# Side-chain recognition in a minibinder against a DNA ligase D phosphoesterase domain

The target was a DNA ligase D 3'-phosphoesterase domain-containing protein from Nocardioides, possibly represented by just one domain.

Target sequence: MSASIFVVQRHRATTLHFDLRLEVDGVLASWAVPKEPSTDPQVKRLAVQVDDHELAHATYEDENKSIWDHGTYDSLTEPDAATAIAAGHLKFELHGARLTGVFALTRTRMNGDPKNWILVKVSGHGG

Starting 64-residue minibinder: QSALEIFFEDLEKVFKTPEEVLEFLIQMALYRFAKYGEDPRKVKKDIKKLFKKYLEWREKKKKQ

Predicted starting complex, target first:
Amino acid sequence: MSASIFVVQRHRATTLHFDLRLEVDGVLASWAVPKEPSTDPQVKRLAVQVDDHELAHATYEDENKSIWDHGTYDSLTEPDAATAIAAGHLKFELHGARLTGVFALTRTRMNGDPKNWILVKVSGHGG
Amino acid sequence: QSALEIFFEDLEKVFKTPEEVLEFLIQMALYRFAKYGEDPRKVKKDIKKLFKKYLEWREKKKKQ
């Protein structure tokens, strides 16, 4: 199969936030990111895991939701993205127009709540 | 070991300074406001209390 897709949707509601979605096993694994994703390795973003979305949602837009970035991604955590996400740590490479390079999503455990993750650009050669 | 202490340990693995921890907690507050429409004054109080607990935990950790 070809590379899996990712999309970041910009959503203007009460406040501006971003939805990061990664194709995993035929659905979109999804995180709400309150602040704009960044390619600066010093920037660490809250990413709150939300329900998976169907693949058709990857192109969804309305007056308050637009496509901010899209492309493909490669999982860098063995054996696959689904297992990595279930385990609470996924390292992946994004091939978007805005977001390129290696990123990591790492779960934290606030009061036993597994939904709060940290999204970061991994320091690397060239970005 | 409490669930809150586990959370603080997780934060310390990633964040180098209390200021970074506070910034992260503020991002959590932004999510609560944006997603659930929670009262900004209540959320602000909750974050202040949580950050105070983090600082207290951090001080106890230094004595170990």
């Amino acid at each position: 199969m070809s590379a899996s897709i990712f999309v970041v949707q910009r959503h203007r509601a009460t406040t501006l936030h971003f939805d990061l979605r990664l194709e995993v096993d035929g659905v979109l694994a999804s995180w709400a990111v309150p602040k704009e994703p960044s390619t600066d390795p010093q920037v660490k973003r809250l990413a709150v895991q939300v329900d998976d979305h169907e693949l058709a949602h990857a192109t969804y837009e309305d007056e308050n939701k637009s496509i901010w970035d899209h492309g493909t991604y490669d999982s860098l955590t063995e054996p696959d993205a689904a297992t990595a996400i279930a385990a609470g740590h996924l390292k992946f490479e994004l091939h978007g127009a805005r977001l390129t390079g290696v990123f990591a999503l790492t779960r934290t455990r606030m009061n036993g709540d597994p939904k709060n993750w940290i999204l970061v650009k991994v320091s690397g050669h060239g970005g | 070991q409490s669930a809150l202490e586990i959370f603080f340990e997780d934060l310390e693995k990633v964040f180098k300074t209390p200021e970074e921890v506070l910034e992260f907690l503020i991002q959590m507050a932004l999510y609560r406001f944006a997603k659930y429409g929670e009262d900004p004054r209540k959320v602000k109080k909750d974050i202040k209390k949580l950050f105070k607990k983090y600082l207290e935990w951090r001080e106890k950790k230094k004595k170990q």

The target site combined nonpolar strand residues, including L46, V48 and I118, with loops bearing T15, P34, K35, K44 and the stretch from T108 to N111. The binder's first helix lay against that stretch, while its second crossed L46 and extended toward T15.

All structures and binding outcomes were computed predictions, not laboratory measurements. Each design was made from, and compared with, the best so far, called the template.

## 1. Q27Y

Q27Y, in the second helix, was predicted to be strongly deleterious. Binder Q27 had rested against target K35 and L46 and hydrogen-bonded to the backbone of K44 and L46. With tyrosine, the binder could not be placed reliably, suggesting that a bulky ring could not stand in for the amide.

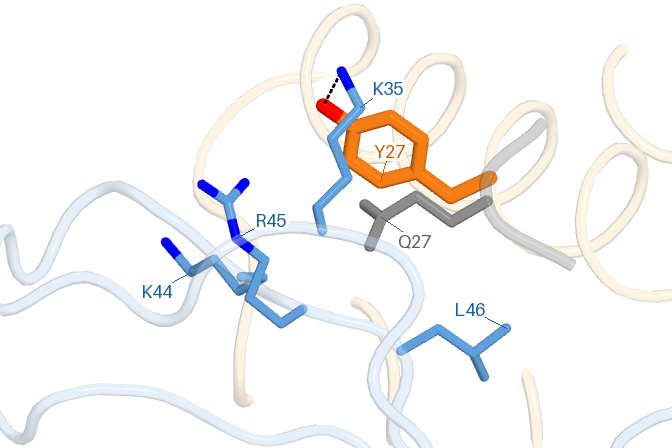
Q27Y near target K35, K44, R45 and L46, with the old side chain gray, the new one orange and target residues blue. Only one of the repeated predictions is pictured each time, with dashes for its possible hydrogen bonds; the discussion ignores those that don't recur across predictions.

## 2. F24M

Predicted binding was improved by F24M, which entered the template. On the second helix, methionine kept phenylalanine's contacts with target L46 and I118 and added M110, perhaps because a flexible chain fitted this nonpolar patch better.

The first helix also adjusted. Binder L11 met target M110, binder F7 exchanged target T108 and R109 for N111, and the backbone of binder V14 hydrogen-bonded to target K44. Binder I6 lost contact with target R109.

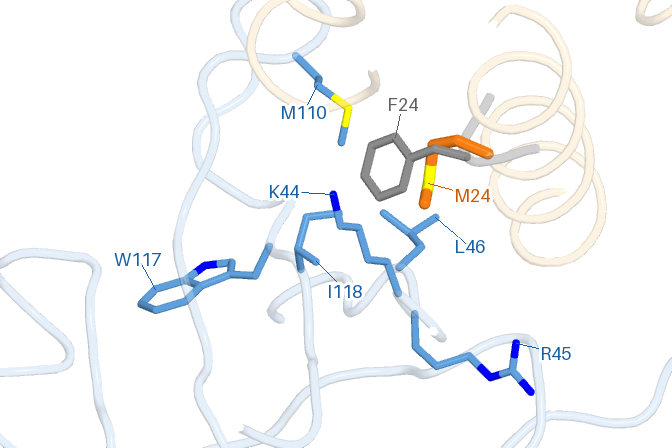
F24M among target K44, R45, L46, M110, W117 and I118.

## 3. R32K

R32K was predicted to be neutral and was not kept. Neither residue made a lasting contact with the target from this second-helix position, and the positive charge was preserved.

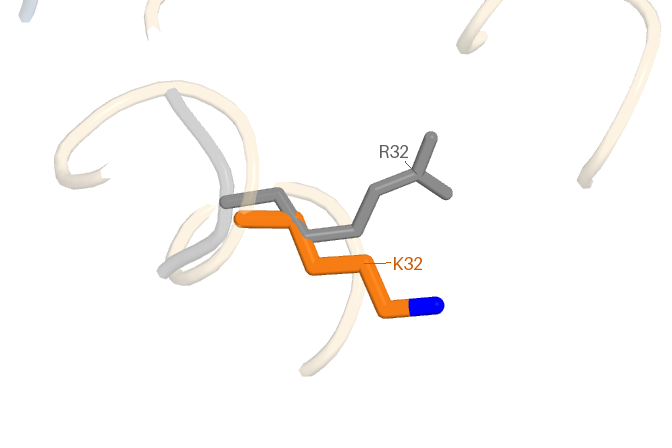
R32K, with no target residue near enough to draw.

## 4. A34S

A34S left predicted binding unchanged. Alanine, late in the second helix, had only grazed target T15 and H17, and serine brushed these and T14. The added hydroxyl apparently found no useful partner, and the template retained alanine.

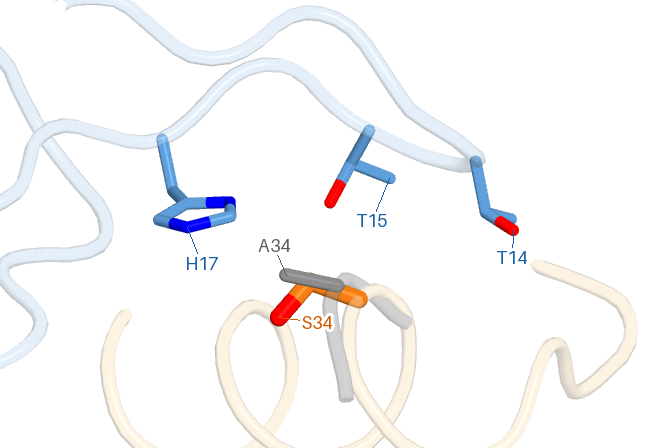
A34S beside target T14, T15 and H17.

## 5. D10N/E23D/A29G/K35M

The combination D10N/E23D/A29G/K35M was predicted to be beneficial and became the template. On the first helix, N10 kept aspartate's contact with target M110 and added a hydrogen bond to the backbone of target R109. On the second, D23 preserved the salt bridge to target K35, while G29, like alanine, had no stable contact. Binder M35 lightly touched target H17, whereas lysine had lacked a steady partner. The gain could not be assigned to any one change.

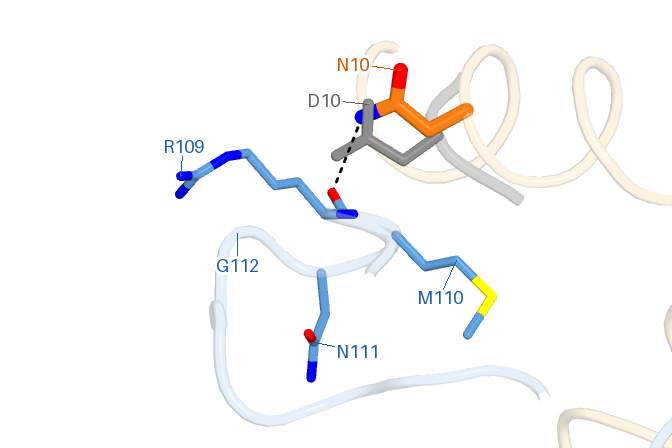
D10N beside target R109, M110, N111 and G112.

## 6. M24D

With M24D, the design was far less likely to bind, by the model. Methionine had nestled against target L46, M110 and I118, but aspartate yielded no dependable binding arrangement. Burying a short, charged side chain among these residues would probably cost its hydration with little return.

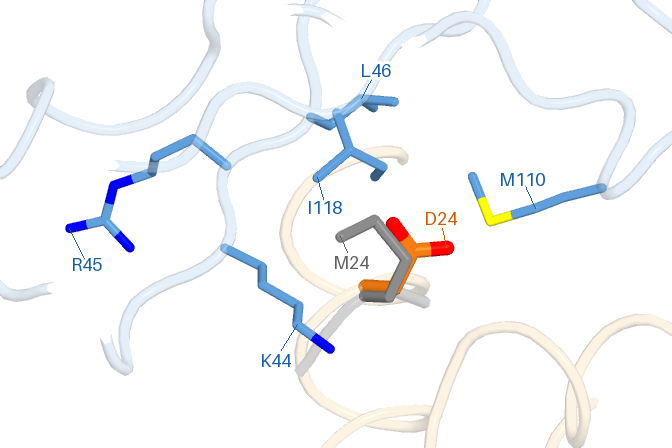
M24D overlaid on the template's pose, near target K44, R45, L46, M110 and I118.

## 7. Y31V

Y31V was predicted to be tolerated, with no net gain, and was not adopted. Tyrosine, on the second helix, had covered target A32, P34 and V48, and valine kept the latter two. New contacts elsewhere may have compensated: binder M28, L30 and A34 met target N111, P34 and T15, respectively.

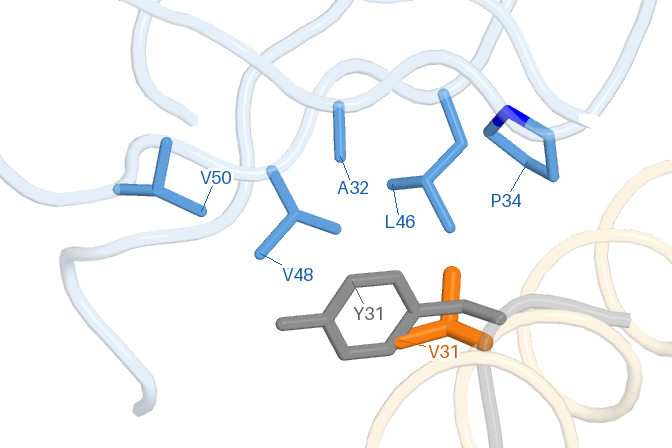
Y31V near target A32, P34, L46, V48 and V50.

## 8. M24L

The M24L design was predicted to bind more weakly. Leucine retained contact with target L46 and M110 but lost I118. Nonpolar character alone thus seemed insufficient, and methionine's longer, unbranched chain may have been better able to span all three.

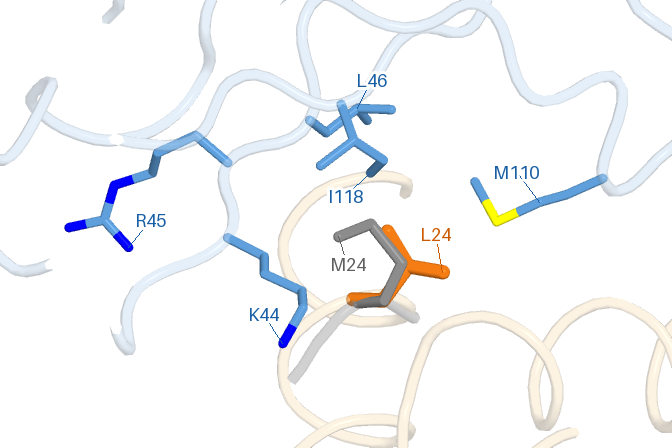
M24L among target K44, R45, L46, M110 and I118.

## 9. N10D/M24Y/Q27E/M35K

Predicted binding was greatly reduced by N10D/M24Y/Q27E/M35K. No reliable complex emerged, so the new contacts were unknown. The changes replaced two amides that had bonded to target backbone with acids, put a large ring at the position facing target L46, M110 and I118, and removed the methionine that had skimmed target H17. Their separate effects could not be resolved.

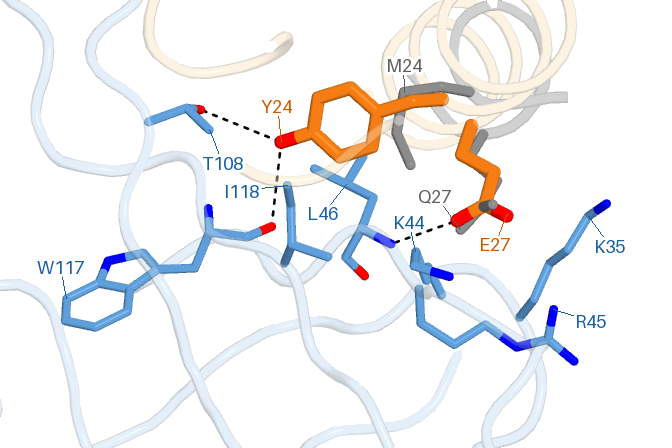
Q27E and M24Y near target K35, K44, R45, L46, T108, W117 and I118.

## 10. N10D

On its own, N10D was predicted to be neutral. Aspartate gave up the hydrogen bond to target R109 and the packing against M110, leaving only a glancing contact with R109. Those interactions apparently mattered little here, so D10N alone was unlikely to explain the gain in design 5. Asparagine stayed in the template.

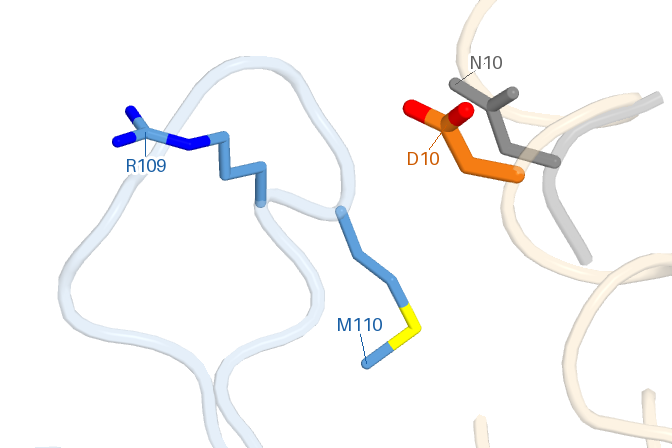
N10D beside target R109 and M110.

## 11. V14I

V14I, at the end of the first helix, was predicted to be advantageous and was carried forward. Valine had made a backbone hydrogen bond to target K44, whereas isoleucine lay against target T108 and M110. Binder M28 also gained contact with target N111. The extra carbon plausibly helped the side chain reach this loop.

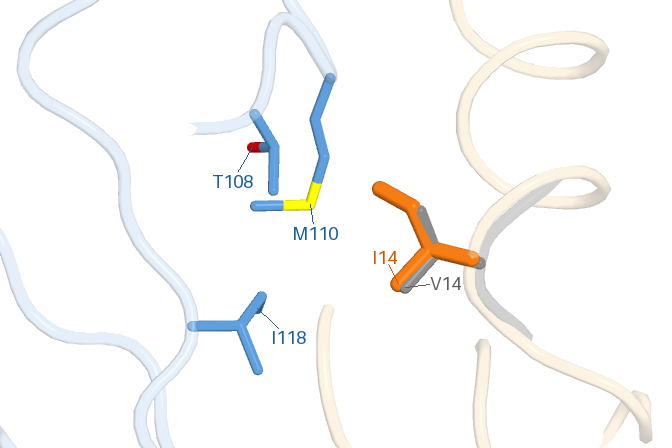
V14I near target T108, M110 and I118.

## 12. Q27E

Q27E was predicted to be severely damaging. Glutamate stayed against target K35 and formed a salt bridge with it, but lost glutamine's packing against R45 and L46 and its hydrogen bonds to the K44 and L46 backbone. The binder shifted: its F7 moved from target N111 to T108, its I14 met target K44 and I118, and its N10 left target M110.

Glutamine can both donate and accept hydrogen bonds, whereas charged glutamate, of nearly identical shape, can only accept. The salt bridge apparently could not make up for that difference.

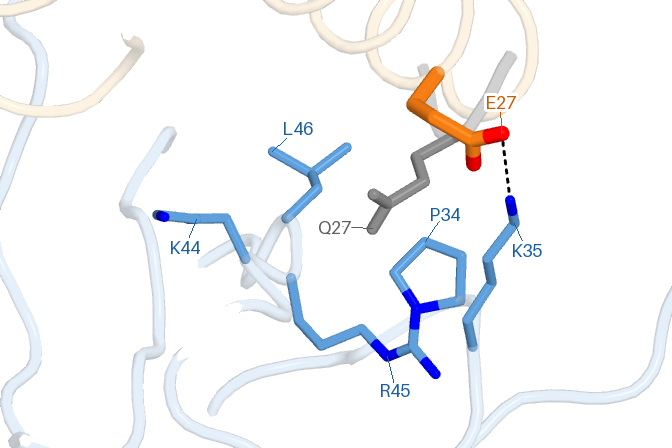
Q27E beside target P34, K35, K44, R45 and L46.

## 13. N10D/D23E/M24Y/Q27E

The design bearing N10D/D23E/M24Y/Q27E was predicted to bind much more weakly, and its placement was uncertain. In the template, these positions had engaged the target's R109 loop, K35, nonpolar patch and backbone around L46. Q27E might have sufficed for the loss, given its effect alone, so little could be concluded about M24Y or D23E.

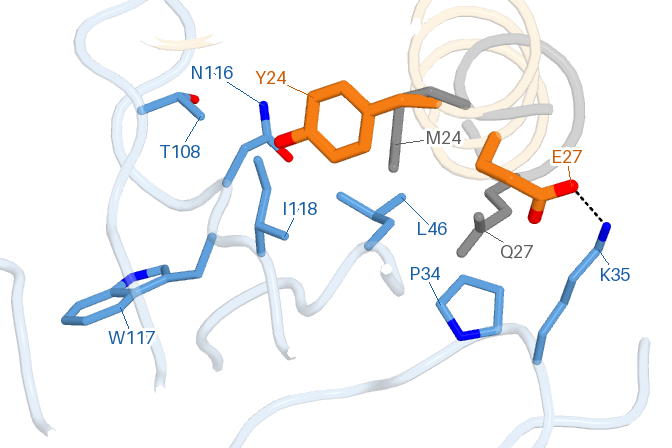
M24Y and Q27E near target P34, K35, L46, T108, N116, W117 and I118.

## 14. Q27Y

Repeated on the current template, Q27Y again sharply reduced predicted binding. Glutamine had touched target K35, R45 and L46 while bonding to the backbone, and tyrosine again gave no trustworthy complex. Gains elsewhere had apparently not made the amide dispensable.

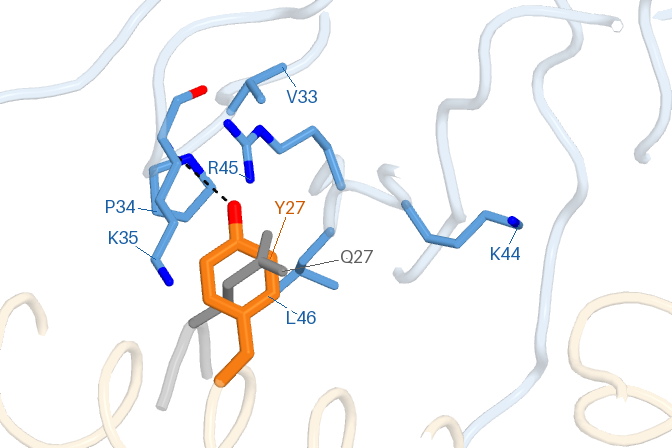
Q27Y among target V33, P34, K35, K44, R45 and L46.

## 15. F33I

F33I made the design more likely to bind, by the model, and joined the template. Phenylalanine, late in the second helix, had leaned on target T14 and T15, while isoleucine touched only T15. A smaller side chain may have suited this edge of the site, but the contacts did not explain the gain.

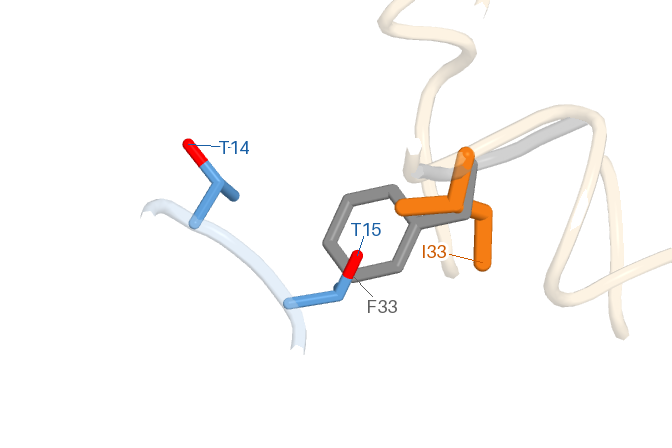
F33I beside target T14 and T15.

## 16. N10W

N10W was predicted to be deleterious. Tryptophan spread across target T108, R109 and M110 but lacked the hydrogen bonds that asparagine made in this template to the R109 and M110 backbone. Binder M28 also lost target N111. Because aspartate had earlier shed a backbone bond without penalty, the ring's bulk seemed the likelier cause.

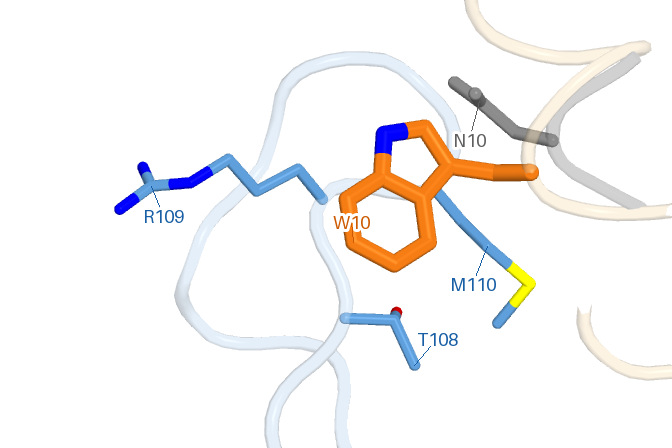
N10W beside target T108, R109 and M110.

## The final design and the target's preferences

Design 15 was the best overall, carrying D10N/V14I/E23D/F24M/A29G/F33I/K35M. It was predicted to bind far more tightly than the starting design, with a confidently modelled interface.

Final sequence: QSALEIFFENLEKIFKTPEEVLDMLIQMGLYRIAMYGEDPRKVKKDIKKLFKKYLEWREKKKKQ

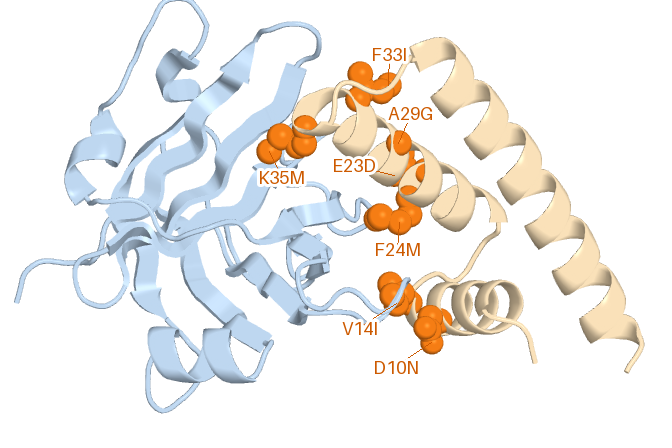
The final complex, with the target pale blue, the binder pale orange and side chains that differ from the start as orange spheres.

The predictions favored an interface centered on binder positions 27 and 24. Glutamine at 27 paired its amide with the backbone of target K44 and L46, while flexible, nonpolar methionine at 24 spanned target L46, M110 and I118. Isoleucine was preferred to valine at 14, against target T108, and to phenylalanine at 33, against target T15.

Around this center, binder F7, L11 and M28 added nonpolar packing, and binder E20 and D23 formed salt bridges with target K44 and K35, respectively, although none was varied alone. Binder positions 31, 32 and 34 tolerated the single changes tried, and position 10 accepted asparagine or aspartate. The predictions argued against tryptophan at 10 and leucine at 24, and most strongly against aspartate at 24 and glutamate or tyrosine at 27.